Substitutions in a minibinder against a bacterial HTH HARE-type domain

This site on a bacterial HTH HARE-type domain-containing protein posed a problem of mixed chemistry. Its helices and loops presented aromatic and aliphatic side chains among arginines and aspartates, so a binder had to cover nonpolar surface while leaving the nearby charges with water or a partner.

The target sequence was: MEFLDAALTVLGEEGRPLHWTVVQDLALRRGYLDPFAQRDIRKHLLAALARGVRDERVLRHGKGVFALAGTPPTPEGPKGMA

The starting minibinder, 91 residues long, was: SEAEREERLIRRLRRRLRRVLSRRYLRALQHFVRFAMRRYARRQGGRISRREARRMMRQVMIELLRDLLEAHENGEVIEERELLEAEEAEQ

Structure prediction before any mutation:
């Protein structure tokens, strides 16, 4: 599976904004990406997410946080620990 | 040797990440790398020696640990729950 396709699939399955490390973890765990067949996964995944943002398929919600285009903005409320 | 250098690097990276991530998460990451190697080896028809598999696992572990450390150094919040939940679901 291509990197952008993998990222879009994970973001769609979760239906909420995700940090790229979560996108990576889920894509690897679910078998959409293979860390032994594909190297430099972080570099390629982040480049794919950036392309998704440029193409308006992905929204950037904050530092390292992404969501599918059309996902509602995160409500003003607690953001995890901070 | 290269193996010894790689093992030392893994220990150093894990030590730095223990300030950020739980021991349980780091252990789950190691278990995932082993799981992914078994899956990859099956796809290769069992043509990967144990020595080569261990080398590849060390290299992937280094890559993944560096990714997490860089995210932390950039001030990014790392969510542990997703990986831990996936590990439990495999029980």

All structures and effects on binding described here were computed, and none was measured. Each step was compared with the parent sequence, meaning the best design up to that point.

The first step, A36->L in binder helix 2, made the modelled interaction much stronger. Alanine had reached only target F36, whereas leucine lay against target L28, P35 and F36 together. The larger side chain probably filled the nonpolar space between them, outweighing the loss of packing elsewhere on target W20, T21 and A37. L36 was carried forward.

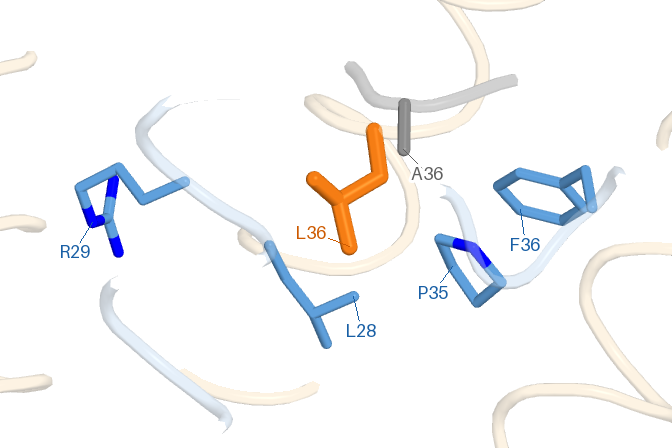
A36->L is shown with the old side chain in gray, the new one in orange, and target L28, R29, P35 and F36 in blue. In every panel, a dashed line is a polar contact in that particular model; some don't hold up in repeat predictions, and the text doesn't count them.

F32->Y, one turn away on the same helix, was expected to reduce affinity greatly. Phenylalanine had rested on target L28 and R29. Tyrosine kept those contacts and added hydrogen bonds to the side chain and backbone of target D25, so the local contacts did not explain the result. Those bonds may not have repaid the cost of removing water from a hydroxyl and a carboxylate.

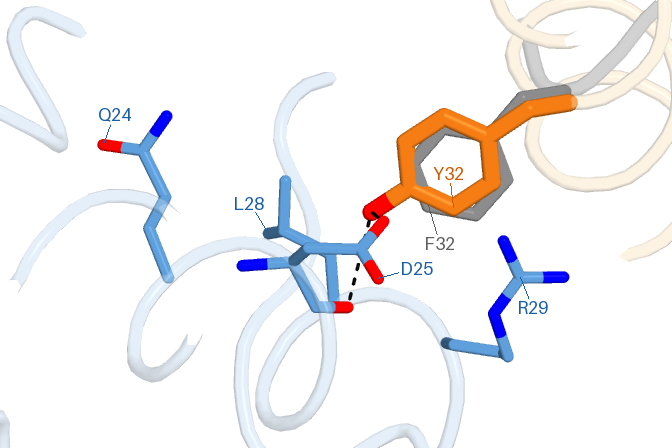
F32->Y is shown with target Q24, D25, L28 and R29.

With L83->E in helix 4, the modelled interaction became far weaker. Leucine had only grazed target D25 and R29, and the variant could not be placed reliably on the target. Repulsion from target D25 was one possible cause, and the loss of a nonpolar side chain was another.

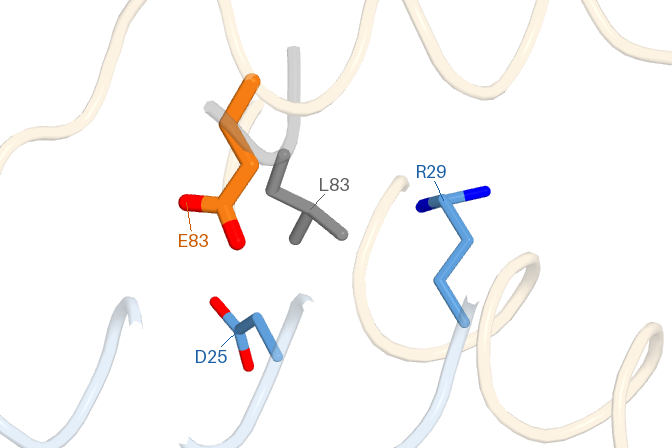
L83->E is laid onto the parent's pose beside target D25 and R29.

L83->N, at the same position, was also expected to reduce affinity sharply, and it too gave no dependable binding arrangement. Because asparagine is neutral, charge alone could not account for both results. More likely, leucine supplied nonpolar bulk or support for the binder's fold that neither polar residue could replace.

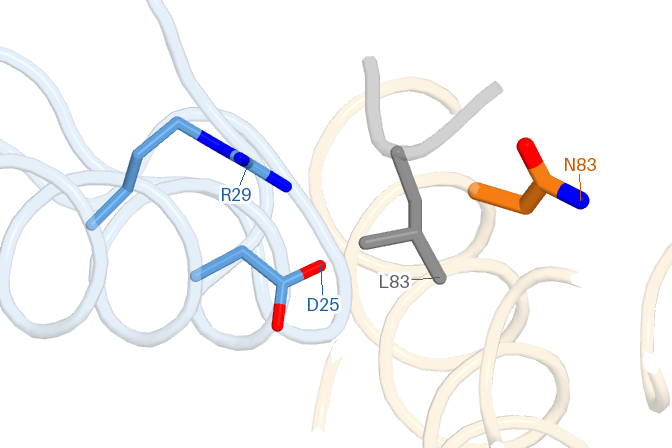
L83->N is laid onto the parent's pose beside target D25 and R29.

The next step combined V33->F, L36->Y, D67->G and A86->L, and the modelled interaction got much weaker. In the parent sequence, V33 had brushed target F36, L36 had sat among target L28, P35 and F36, and D67 and A86 had met target R42 and R29, respectively. The variant's placement was too uncertain to read new contacts. Two added rings might have crowded the area around target F36, but no substitution could be singled out.

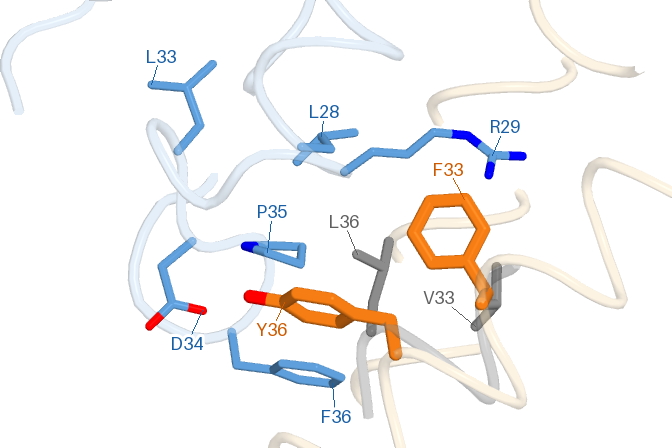
L36->Y and V33->F are shown with target L28, R29, L33, D34, P35 and F36.

E79->D, in the loop before helix 4, was expected to enhance affinity. Both acids lay against target V22, and the differences appeared elsewhere. Binder D67 gained packing on target W20 and a hydrogen bond to target Q24, while binder E63 lost its hydrogen bonds to the backbone of target D40 and I41. The shorter side chain may have let the binder settle differently. D79 entered the parent sequence.

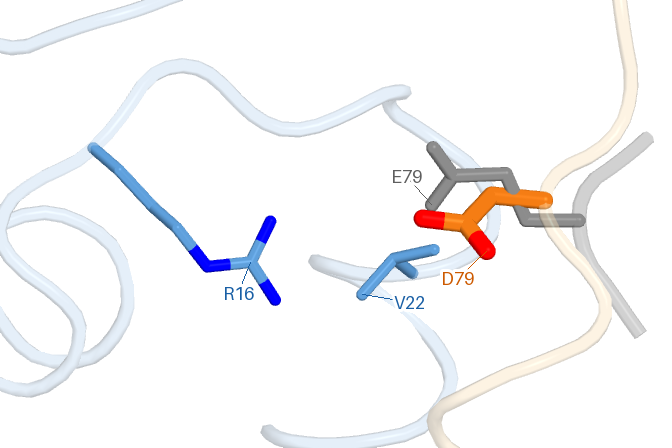
E79->D is shown with target R16 and V22.

Together, L64->T, V77->Y, E82->W and A86->D weakened the modelled interaction greatly. Threonine lost the light contact that leucine had made with target Q24 and L28, and tyrosine, like valine, hardly reached target H19. Tryptophan covered target V22 and L26 but gave up a salt bridge to target R16, while aspartate gained one to target R29. Binder D67 also lost its contacts with target W20 and Q24. The losses apparently outweighed the gains, though their shares could not be separated.

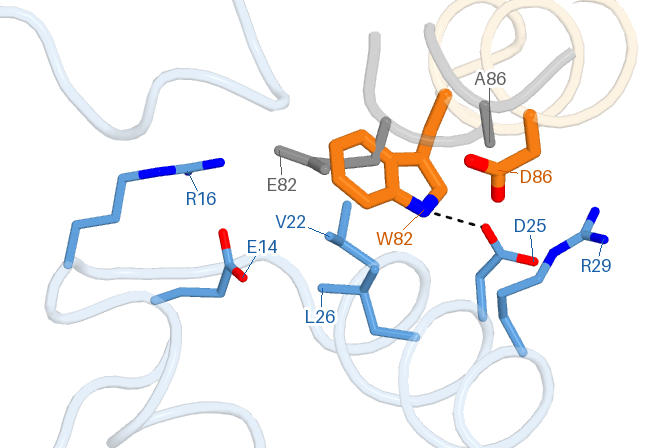
E82->W and A86->D are shown with target E14, R16, V22, D25, L26 and R29.

For F35->E in helix 2, a large reduction in affinity was expected. The ring had made marginal contact with target R29. Glutamate, despite its complementary charge, found no lasting partner on the target, and binder D67 lost its hydrogen bond to target Q24. Nonpolar cover probably suited this position better than an unpaired acid.

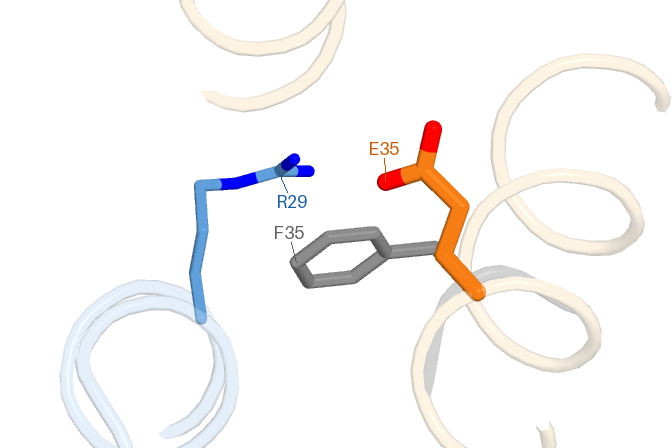
F35->E is shown with target R29.

A step comprising L21->Y, M56->E, D67->G and E82->P made the modelled interaction stronger. Binder position 21 had no consistent target contact before or after, and E56 lay against target F36 as methionine had. Glycine gave up the aspartate's hydrogen bond to target Q24 and salt bridge to target R42, but binder E63 now paired with that arginine. Proline kept the contact with target V22 while shedding both a salt bridge to target R16 and a like-charge approach to target E14. Relief of that repulsion may have helped, although it was not tested alone. All four substitutions were carried forward.

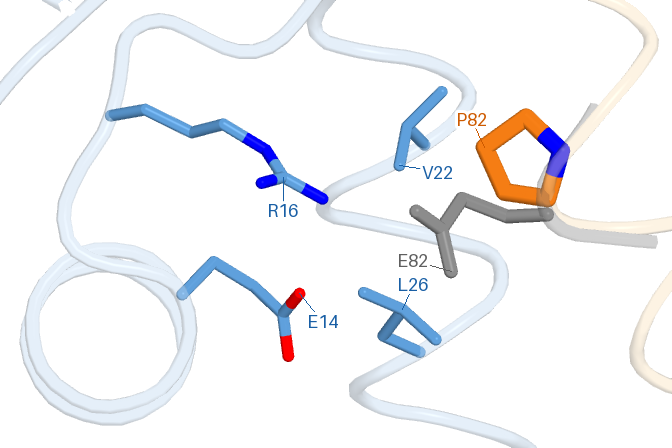
E82->P is shown with target E14, R16, V22 and L26.

The combination of F35->T, Y40->D, E63->L and E76->T was expected to reduce affinity severely. In the parent sequence, F35 had rested on target R29, Y40 had rested on target F36, and E63 had paired with target R42. Binder E76 had formed hydrogen bonds to target H19 and W20 and lain against target K63 and G64. No trustworthy complex emerged, plausibly because several separate attachment points were altered at once.

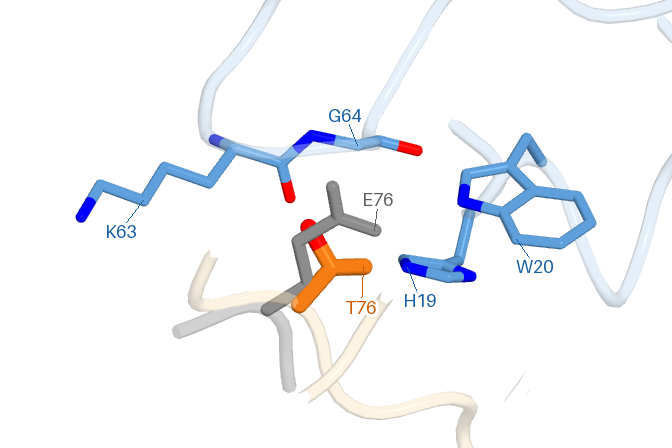
E76->T is laid onto the parent's pose beside target H19, W20, K63 and G64.

Y40->I alone left the modelled interaction far weaker. Tyrosine had leaned on target F36 from helix 2, and with isoleucine the binder had no well-defined position. Hydrophobicity seemed insufficient here, perhaps because a short, branched side chain lacked the reach and flat face of a ring.

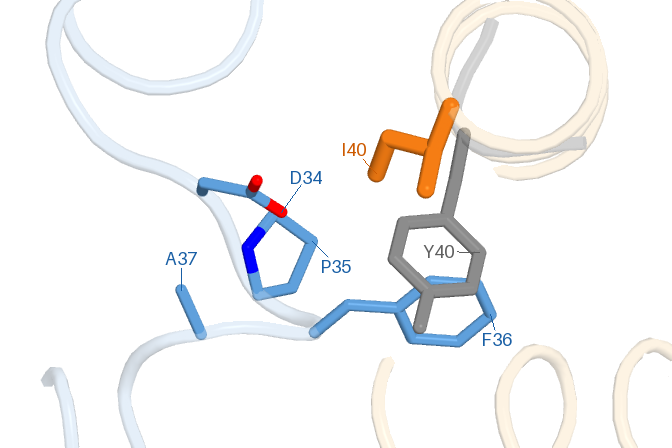
Y40->I is shown with target D34, P35, F36 and A37.

After the loop substitution V77->R, expected affinity was about the same. Valine and arginine both merely skimmed target H19, which suggested that the added charge remained in solvent. The parent sequence kept V77.

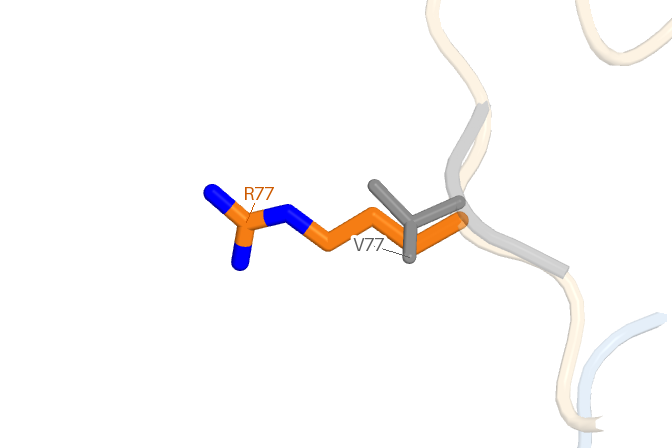
V77->R is shown with no target residue close enough to be drawn.

When E56->D, E70->P, L83->M and E90->K were made together, the modelled interaction got much weaker. Binder E56 had contacted target F36, binder E70 had formed a salt bridge with target R42, and the other two had lain at the fringe of target R29. The variant could not be positioned with confidence. Proline removed a charge and may have distorted helix 3, but the other substitutions could also have contributed.

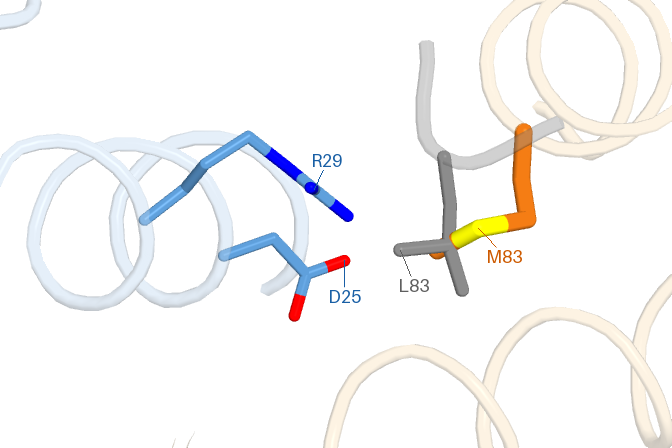
L83->M is laid onto the parent's pose beside target D25 and R29.

V77->I left the modelled interaction essentially unchanged. Isoleucine kept the faint contact with target H19 and added equally faint ones with target G80 and M81, while binder E87 gained a salt bridge to target R29. As with arginine, the position appeared tolerant, and the substitution was not retained.

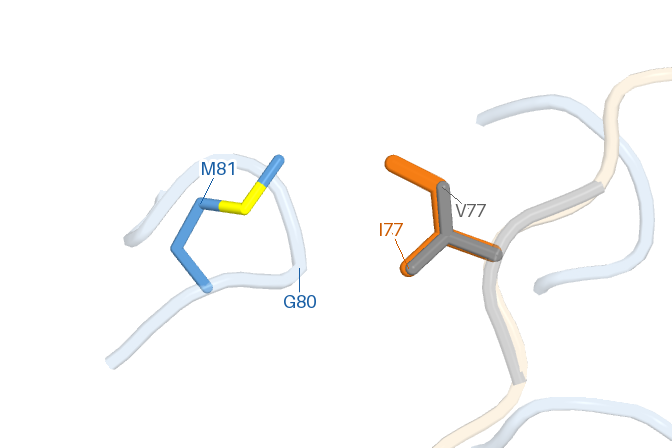
V77->I is shown with target G80 and M81.

L36->M was expected to reduce affinity by a wide margin. Methionine touched target L28, P35 and F36 just as leucine had, although neighbouring binder F35 lost its packing on target R29. Taken with the result for alanine, this suggested that shape mattered as well as size, with branched leucine fitting more snugly than a flexible, linear chain.

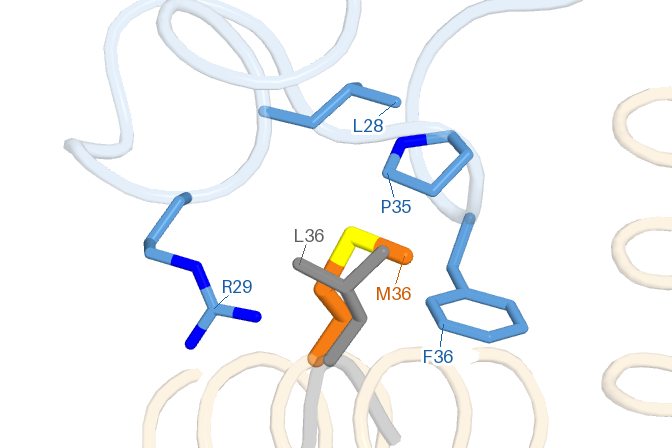
L36->M is shown with target L28, R29, P35 and F36.

With F32->L, R43->P, E56->Y and L68->H, the modelled interaction became far weaker. Leucine kept the ring's contacts with target D25, L28 and R29, and proline lost the arginine's slight contact with target D34. Tyrosine reached beyond target F36 to bond with the backbone of target P35 and Q38, and histidine added a hydrogen bond to target D25. However, the binder shifted, its M37 left target F36, and its R39 lost hydrogen bonds to the backbone of target L28 and R29. Proline in helix 2 was a plausible cause, but its effect was not isolated.

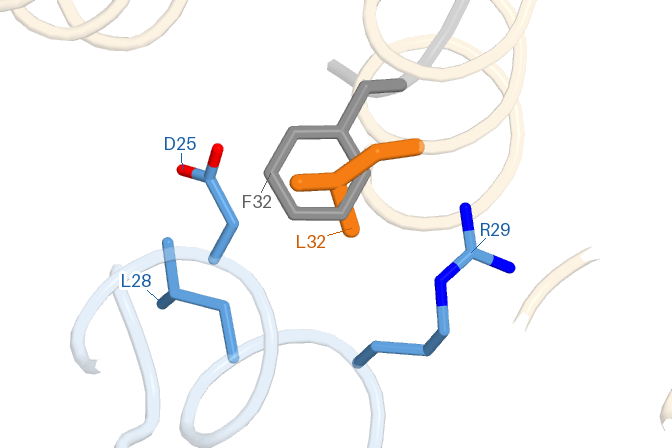
F32->L is shown with target D25, L28 and R29.

The best design overall carried L21->Y, A36->L, M56->E, D67->G, E79->D and E82->P. Its interface was predicted with confidence, and its expected affinity was far above that of the start.

Its sequence was: SEAEREERLIRRLRRRLRRVYSRRYLRALQHFVRFLMRRYARRQGGRISRREARREMRQVMIELLRGLLEAHENGEVIDERPLLEAEEAEQ

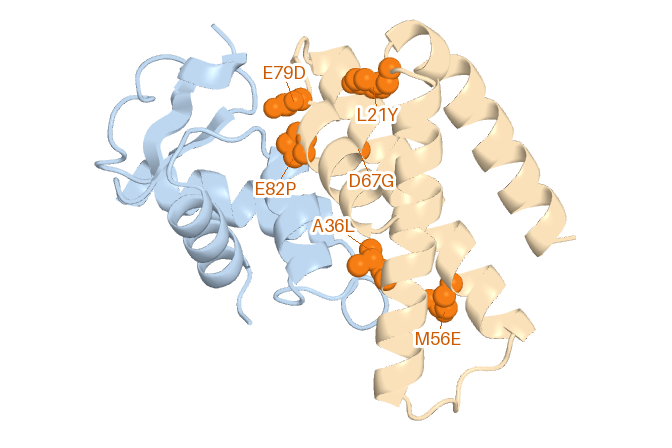
The whole final complex is shown with the target in pale blue, the binder in pale orange, and side chains that differ from the start as orange spheres.

The predictions favored a closely fitted, largely nonpolar face over target L28, P35 and F36, extending to target R29. On binder helix 2, that meant leucine at 36, phenylalanine at 32 and 35, and tyrosine at 40. Binder M37, E56, M57 and V60 completed the cover around target F36. Polar contacts surrounded this core: binder R39 bonded to the target backbone, binder E63 and E70 paired with target R42, and binder E76 bonded to target H19 and W20. Aspartate was preferred to glutamate at binder position 79, and leucine to polar residues at 83, while proline at 82 was favored only as part of a group. Position 77 accepted both a charged and a nonpolar replacement.

The predictions disfavored even conservative substitutions at binder positions 32 and 36, loss of the rings at 35 and 40, and the combinations that put proline into helix 2 or 3. They also argued against treating a light contact as dispensable, or accepting an extra hydrogen bond at the price of altering the nonpolar core.